# Substitutions in an antibody Fv against a putative endonuclease

The starting design is an antibody Fv that sits with both variable domains against a putative endonuclease from Alphaproteobacteria. All structures and binding changes here come from computation, not measurement.

Target: MEEQAFVYIMASGFNGTIYLGSTLNLAKRVWEHRNAVVAGFTKKYDCKLLVWYELAGSWEAARQRELHMKEWKRDWKLREINGFNPSWDDLYDRIALP

Starting design: VH: EVQLQQSGPVLVKPGASVKISCKASGYTFTDYSIHWVRQSNGKSLEWIGRISTVSLYTSYKHNFKDKASLTVDKSSSTAYMELHSLTSEDSAVYYCARDGDFYWGQGTTLTVSS VL: QAVVTQESALTTSPGETVTLTCRSSTGAGIGLANVNWVQEKPDHLFTGLIAGTRKRTPGVPARFSGSLIGDKAALTITGAQTEDEAIYFCALYLGSFMVFGGGTKLTVL

The two are predicted to dock like this:
Amino acid sequence: MEEQAFVYIMASGFNGTIYLGSTLNLAKRVWEHRNAVVAGFTKKYDCKLLVWYELAGSWEAARQRELHMKEWKRDWKLREINGFNPSWDDLYDRIALP
Amino acid sequence: EVQLQQSGPVLVKPGASVKISCKASGYTFTDYSIHWVRQSNGKSLEWIGRISTVSLYTSYKHNFKDKASLTVDKSSSTAYMELHSLTSEDSAVYYCARDGDFYWGQGTTLTVSS
Amino acid sequence: QAVVTQESALTTSPGETVTLTCRSSTGAGIGLANVNWVQEKPDHLFTGLIAGTRKRTPGVPARFSGSLIGDKAALTITGAQTEDEAIYFCALYLGSFMVFGGGTKLTVL
Repeated sequence: MEEQAFVYIMASGFNGTIYLGSTLNLAKRVWEHRNAVVAGFTKKYDCKLLVWYELAGSWEAARQRELHMKEWKRDWKLREINGFNPSWDDLYDRIALP
Repeated sequence: EVQLQQSGPVLVKPGASVKISCKASGYTFTDYSIHWVRQSNGKSLEWIGRISTVSLYTSYKHNFKDKASLTVDKSSSTAYMELHSLTSEDSAVYYCARDGDFYWGQGTTLTVSS
Repeated sequence: QAVVTQESALTTSPGETVTLTCRSSTGAGIGLANVNWVQEKPDHLFTGLIAGTRKRTPGVPARFSGSLIGDKAALTITGAQTEDEAIYFCALYLGSFMVFGGGTKLTVL
């Protein structure tokens, strides 16, 4: 359990533009998105809210899950968010706790 | 009004399989996943697994991976859990619960008796 | 393999404010979870109270509220009523799976 792999969704706001990604370090990767440290989709569309995440059993599992979910319709991804986080709260402070 | 109506109580012998149903009404079935949970006498709740009603993706607690199989029938708005190779330790009340606002079914009592 | 810890029992009186807590005992804390709360009354009657840590399920009385306090999730009943005597479970939504706490028996005297 020393390494955790995640699939996650960033959003620009409630029902806003969404970005799907995977990472081995959720807190750091989300921090990078929130602070617009790198060029890309989330900086361009202001996707700074972490609205959904899923722990995967391995890096390979997270990558496969991300690839499958990238083929999903937007509505399917919104359903995952609505089930997990019905208020679309920014979850960053929960994962960044010491 | 959201309702999850489960199938009735079941009495089976050890080694059997059983299929429990959970019929949803009052909302669009494919909008939310279905969770399955059990409560044994004198024990807390155990989460068994979850099925996405749109993508059909399933997740199981590791000790239930070989015990339970989750499916759905979108046309009848019904989720199913099949339990395999039953033992007396599987005697419990089994519940379905909807993702999101966490609505619960009424429970299905399973008794495994030799 | 998170273990979720709740108080085993709490006693309150009608009109009092009581707070039930829920946390992971693996050191991960609530920081990787979202939390649902459910009430169990006699005859195996389960009612969802709170989803997504703080969203009250439609029809649930306003005296029930959910929050995060430090590394704990909390269910607060503001002005407890005798009918609130029940067992309360939290469920931590840990990515693709969920883990229930052992439940808190609330007695209202």

Numbering is sequential along each chain. Binder residues carry a VH or VL label; all others are the target's.

VH covers a helical patch, with salt bridges from VH Asp31 to Arg79 and from VH Arg50 to Glu80, and a backbone hydrogen bond between VH Gly100 and Gly83. Next door, VL Asn34 and VL Tyr93 meet Phe84, while VL Leu32 rests against Phe6 and Ile95. Each step modifies the template, meaning the best design so far.

## Step 1: VH Thr30→Val and Asp99→Leu

VH Thr30 in CDR-H1 grazes Arg79, and VH Asp99 in CDR-H3 lies against Gly83. Computed binding goes down sharply, leaving no reliable model of the complex. Both positions lose polarity, but their effects cannot be separated.

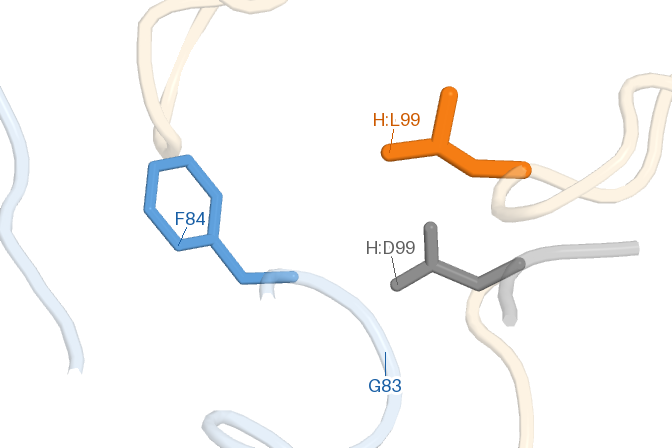
VH Asp99→Leu near target Gly83 and Phe84, with the old side chain gray, the new one orange and target residues blue. Dashes in these pictures mark polar contacts in a single prediction; some don't hold up in repeat predictions, and the text doesn't count them.

## Step 2: VL Gly29→Lys, Ala33→Phe and Asn34→Ser

In CDR-L1, VL Gly29 has no steady partner, VL Ala33 skims Tyr53 and Arg94, and VL Asn34 hydrogen-bonds to Arg94 and the Phe84 backbone. The variant comes out ahead in the prediction and becomes the template.

VL Lys29 reaches Leu97, VL Phe33 only brushes Tyr53, and VL Ser34 keeps the Phe84 contacts while releasing Arg94. VL Leu32 and VL Leu94 also settle against Tyr53. The added nonpolar packing may explain the gain, though no single substitution can claim it.

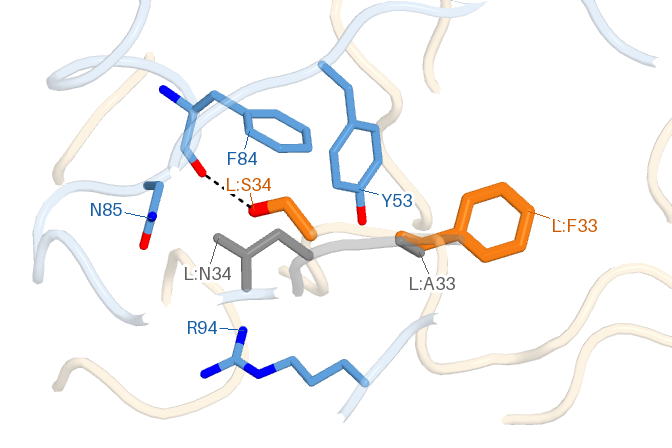
VL Asn34→Ser and Ala33→Phe with target Tyr53, Phe84, Asn85 and Arg94.

## Step 3: VH Tyr32→Leu and VL Ser34→Gly

VH Tyr32 covers Asn82 and Gly83, while VL Ser34 holds Phe84 by packing and a hydrogen bond. Predicted affinity is much lower, and the Fv cannot be placed with confidence. Losing a ring and a bonding hydroxyl along one short target segment may be too much.

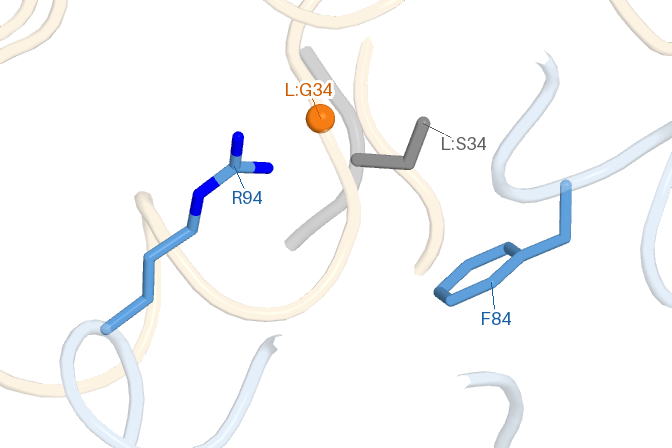
VL Ser34→Gly overlaid on the template's pose, beside target Phe84 and Arg94.

## Step 4: VH Ser52→Ala, VL Lys29→Gly and VL Ser34→Asn

VH Ser52 just reaches Glu80. VL Lys29 and VL Ser34, which revert here, contact Leu97 and Phe84 respectively. The set is predicted to destabilize the complex severely. No dependable structure emerges to show whether the reversions or the alanine are responsible.

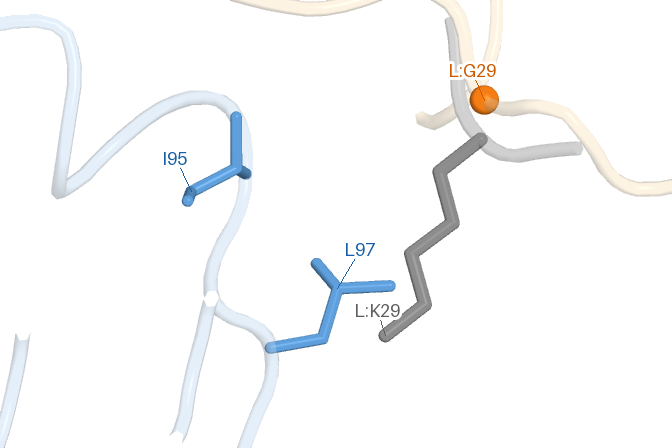
VL Lys29→Gly overlaid on the template's pose, near target Ile95 and Leu97.

## Step 5: VL Ser34→Asn, Thr57→Asn and Leu94→Gly

VL Ser34 bonds to Phe84, VL Thr57 makes no lasting contact, and VL Leu94 in CDR-L3 leans on Tyr53 and Leu55. Computed binding goes down.

VL Asn34 regains its Arg94 hydrogen bond and VL Asn57 stays unengaged. VL Gly94 hardly touches the leucine's partners, and VL Lys29 leaves Leu97. Lost hydrophobic packing plausibly outweighs the recovered bond.

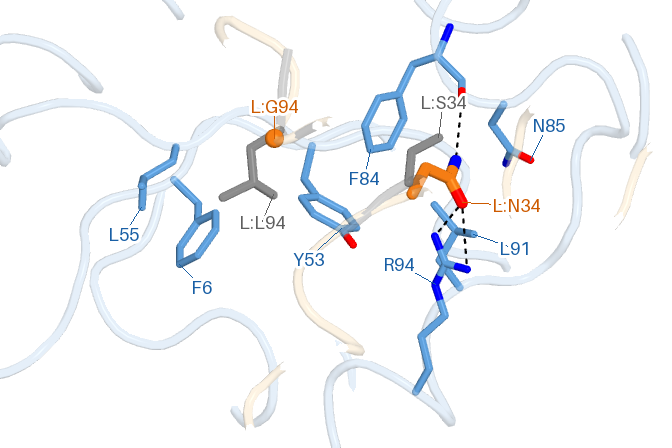
VL Leu94→Gly and Ser34→Asn with target Tyr53, Leu55, Phe84 and Arg94.

## Step 6: VH Arg50→Leu

VH Arg50 in CDR-H2 forms salt bridges with Glu54 and Glu80, although it also lies near the positive Arg65. With leucine, predicted affinity is lower.

VH Leu50 finds no steady partner, and neighbouring contacts with Trp76 and Arg65 disappear. Pairing with the glutamates appears to be worth more than relief from charge repulsion.

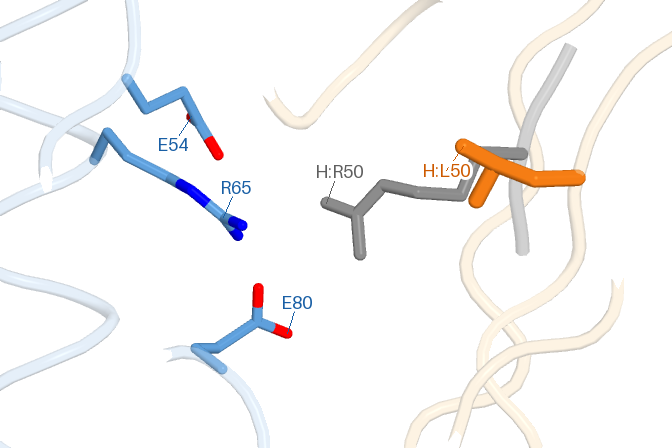
VH Arg50→Leu with target Glu54, Arg65 and Glu80.

## Step 7: VH Asp99→Thr, VL Lys55→Val and VL Ser96→Arg

VH Asp99 touches Gly83, VL Lys55 touches Pro86, and VL Ser96 sits against Glu54 while bonding to the Leu55 backbone. This combination comes out behind in the prediction.

VH Thr99 keeps Gly83, and VL Val55 adds Ser87. VL Arg96 gains a salt bridge to Glu54 but drops the backbone bond and approaches Arg65. That repulsion, or packing lost elsewhere at Asn82 and Leu97, may outweigh the new bridge.

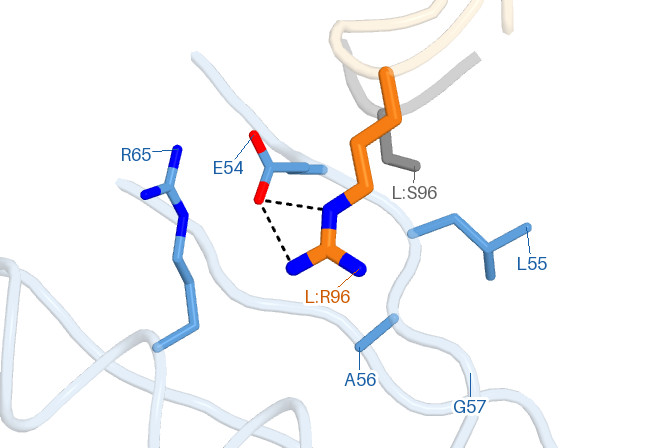
VL Ser96→Arg with target Glu54, Leu55 and Arg65.

## Step 8: VH Asp31→Asn, Tyr32→Lys and Tyr57→Ile

VH Asp31 pairs with Arg79, VH Tyr32 lies over Asn82 and Gly83, and VH Tyr57 meets Arg65. Computed binding falls steeply, with no trustworthy bound arrangement. Possible causes are the missing aromatic rings and a more positive CDR-H1 facing Arg79.

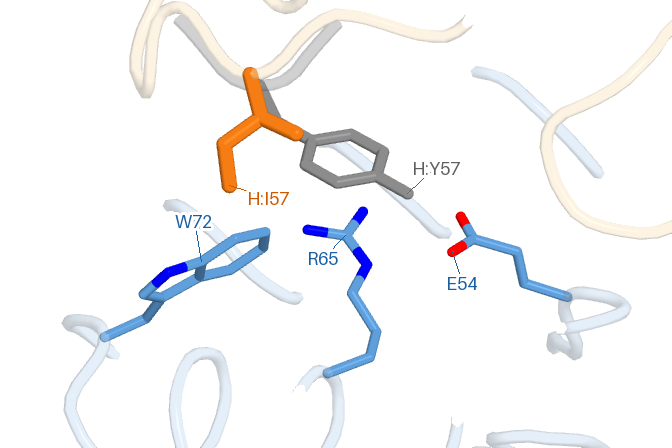
VH Tyr57→Ile overlaid on the template's pose, with target Glu54, Arg65 and Trp72.

## Step 9: VL Gly31→Asn, Phe33→Val and Ser96→Thr

VL Gly31 lightly contacts Tyr53, Arg94 and Ile95, VL Phe33 brushes Tyr53, and VL Ser96 engages Glu54 and Leu55. The prediction puts this variant far behind and leaves its docking uncertain. Replacing a glycine and adding β-branched residues could distort the loops.

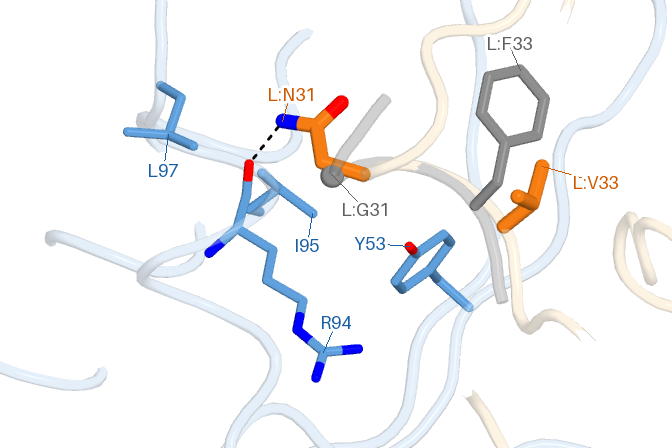
VL Gly31→Asn and Phe33→Val with target Tyr53, Arg94, Ile95 and Leu97.

## Step 10: VH Ser55→Trp and VL Gly52→Arg

VH Ser55 nestles against Trp72 and Trp76, while VL Gly52 in CDR-L2 skims Phe84, Pro86, Asp89 and Arg94. Predicted affinity is far lower, and no convincing complex forms. Crowding is a reasonable guess, since both small residues become very large.

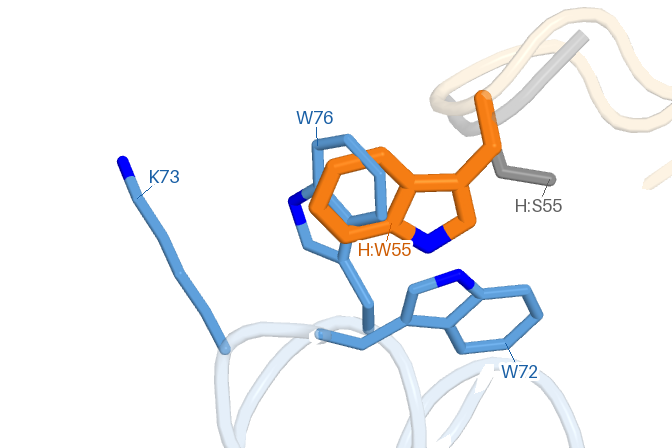
VH Ser55→Trp overlaid on the template's pose, with target Trp72, Lys73 and Trp76.

## Step 11: VL Leu94→Ala

VL Leu94 rests on Tyr53 and Leu55. Trimming it is predicted to destabilize the complex.

VL Ala94 makes only glancing contacts, and VL Leu32 shifts from Tyr53 to Ile95. This isolates a position also changed in step 5 and suggests that the hydrophobic patch needs leucine's reach.

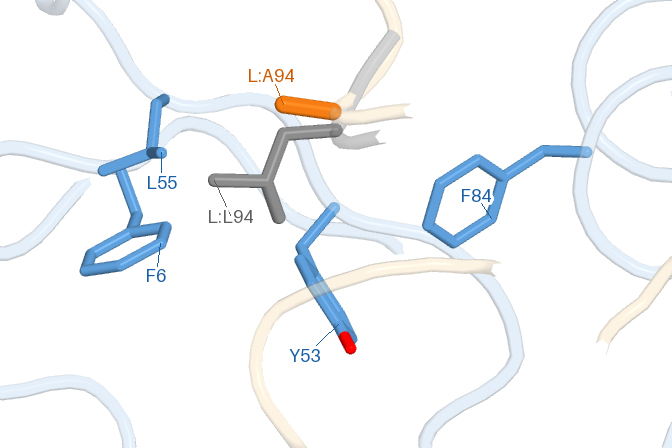
VL Leu94→Ala with target Phe6, Tyr53, Leu55 and Phe84.

## Step 12: VH Ser52→Pro

VH Ser52 in CDR-H2 has only marginal contact with Glu80. Computed binding goes up, and proline joins the template.

VH Pro52 touches Glu80 just as lightly. VH Arg50 no longer sits close to Arg65, while VL Ser96 loses its Leu55 bond. These contacts do not clearly explain the gain; proline may steady the loop.

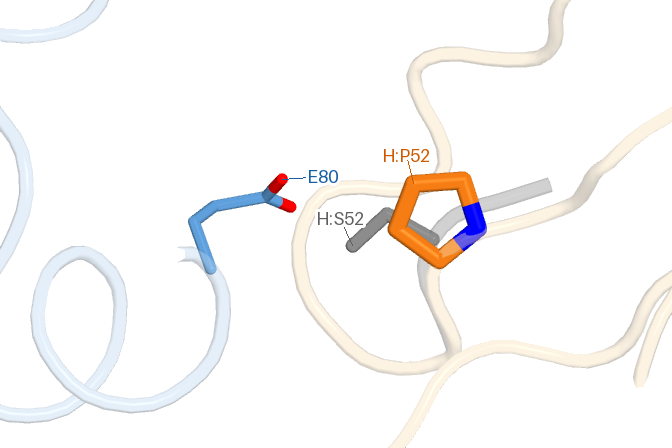
VH Ser52→Pro beside target Glu80.

## Step 13: VH Pro52→Lys, VL Ser34→Ala and VL Gly52→Asn

VH Pro52 grazes Glu80, VL Ser34 bonds to the Phe84 backbone, and VL Gly52 lightly touches the surface around Pro86. Here predicted affinity is much lower.

VH Lys52 bridges to Glu80 near Arg65, while VH Arg50 loses its own Glu80 bridge. VL Asn52 hydrogen-bonds to Asn85 and Arg94, but VL Ala34 gives up the bond to Phe84. The new polar contacts seem a poor trade for the established ones.

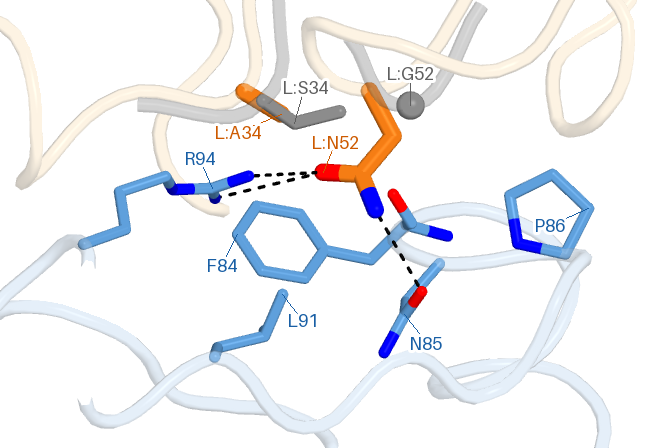
VL Gly52→Asn and Ser34→Ala with target Phe84, Asn85, Pro86 and Arg94.

## Step 14: VH Asp99→Pro, VL Gly52→Ala and VL Leu94→Ile

VH Asp99 contacts Gly83, VL Gly52 skims Phe84 and its surroundings, and VL Leu94 covers Tyr53 and Leu55. The trio comes out far behind in the prediction, without a credible binding mode. Proline might bend CDR-H3, or either VL site might be sensitive to shape.

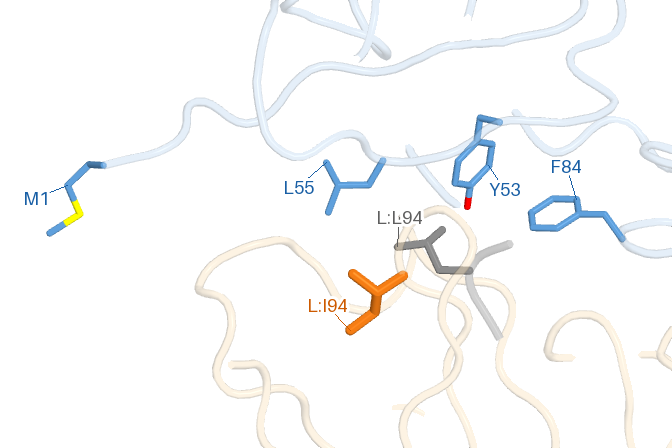
VL Leu94→Ile with target Met1, Tyr53, Leu55 and Phe84.

## Step 15: VH Pro52→Ala, VH Asp99→Asn and VL Tyr93→Trp

VH Pro52 brushes Glu80, VH Asp99 meets Gly83, and VL Tyr93 lies against Phe84. Together the substitutions are predicted to destabilize the complex greatly.

VH Ala52 still brushes Glu80 and VL Trp93 still meets Phe84, but VH Asn99 loosens from Gly83 and VL Leu32 leaves Phe6. Such modest shifts do not account for so large a drop.

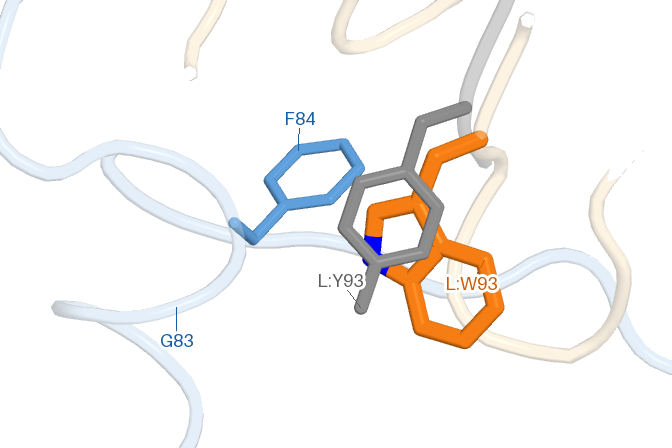
VL Tyr93→Trp with target Gly83 and Phe84.

## Step 16: VH Ser55→Gln and VL Phe33→Leu

VH Ser55 sits against Trp72 and Trp76, and VL Phe33 scarcely reaches Tyr53. Computed binding goes down a long way, and the Fv's placement is unresolved. Glutamine may crowd the tryptophans, or the phenylalanine may support CDR-L1 internally.

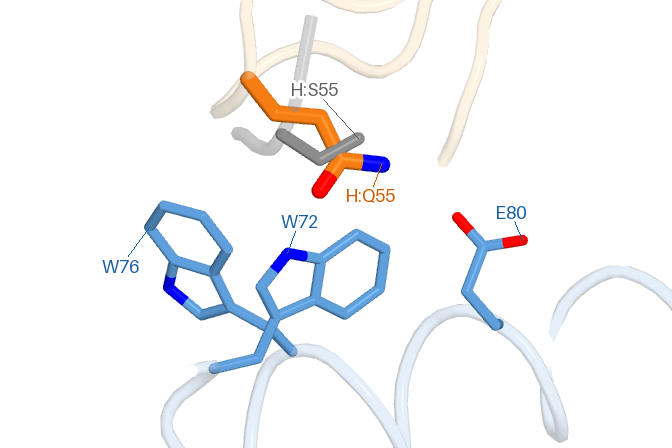
VH Ser55→Gln overlaid on the template's pose, with target Trp72, Trp76 and Glu80.

## Step 17: VH Ser33→Ala and Ser55→Gly

VH Ser33 has no consistent target contact, while VH Ser55 touches Trp72 and Trp76. Predicted affinity is higher, and both substitutions are kept.

VH Ala33 grazes Arg79, and VH Gly55 grazes Trp76 and Arg79. Arg79 now hydrogen-bonds to the VH Val54 backbone, giving up its bond to VH Thr30 and its salt bridge with VH Asp31. The smaller residues may let the loops reseat around it, though neither is tested alone.

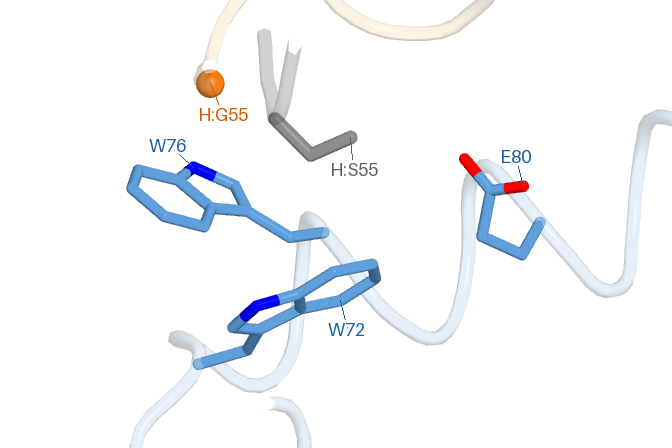
VH Ser55→Gly with target Trp72, Trp76 and Glu80.

## The resulting design

The step 17 design is the best overall and comes out far ahead of the start in the prediction, with a confidently modelled interface. It carries VH Ser33→Ala, Ser52→Pro and Ser55→Gly, plus VL Gly29→Lys, Ala33→Phe and Asn34→Ser.

Final design: VH: EVQLQQSGPVLVKPGASVKISCKASGYTFTDYAIHWVRQSNGKSLEWIGRIPTVGLYTSYKHNFKDKASLTVDKSSSTAYMELHSLTSEDSAVYYCARDGDFYWGQGTTLTVSS VL: QAVVTQESALTTSPGETVTLTCRSSTGAKIGLFSVNWVQEKPDHLFTGLIAGTRKRTPGVPARFSGSLIGDKAALTITGAQTEDEAIYFCALYLGSFMVFGGGTKLTVL

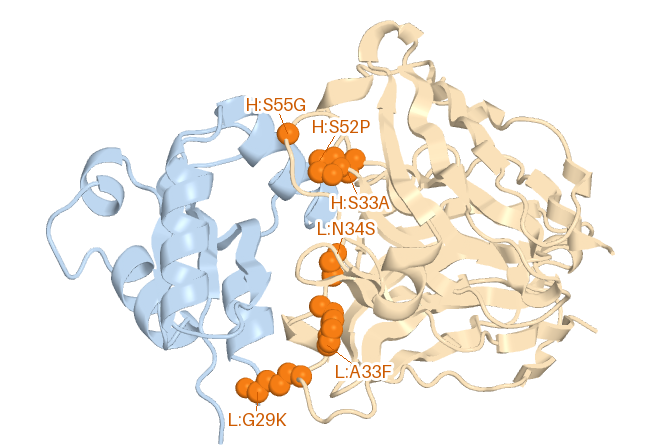
The final complex, with the target pale blue, the binder pale orange and side chains that differ from the start as orange spheres.

## What this target wants

The predictions favor hydrophobic coverage of Phe6, Tyr53, Leu55 and Phe84, supplied by VL Leu32, VL Tyr93 and VL Leu94, and a positive side chain at VH 50 facing Glu80. Single substitutions directly support VL Leu94, VH Arg50 and VH Pro52.

Evidence for the rest is less direct. VH Tyr32, VH Asp99 and the VH Gly100 backbone hold Asn82 and Gly83, a small hydrogen-bonding residue at VL 34 meets the Phe84 backbone, and the long VL Lys29 reaches Leu97 and Pro98. VL Thr53 and VL Arg54 add polar contacts with Arg94 and Asp89.

The predictions also favor keeping VH 55 and VL 52 tiny. Every variant that enlarges either, or replaces VH Asp99, falls behind, although always alongside other substitutions. Avoid shortening VL Leu94, and be wary of new positive charge near Arg65 or of extra salt bridges that cost existing contacts.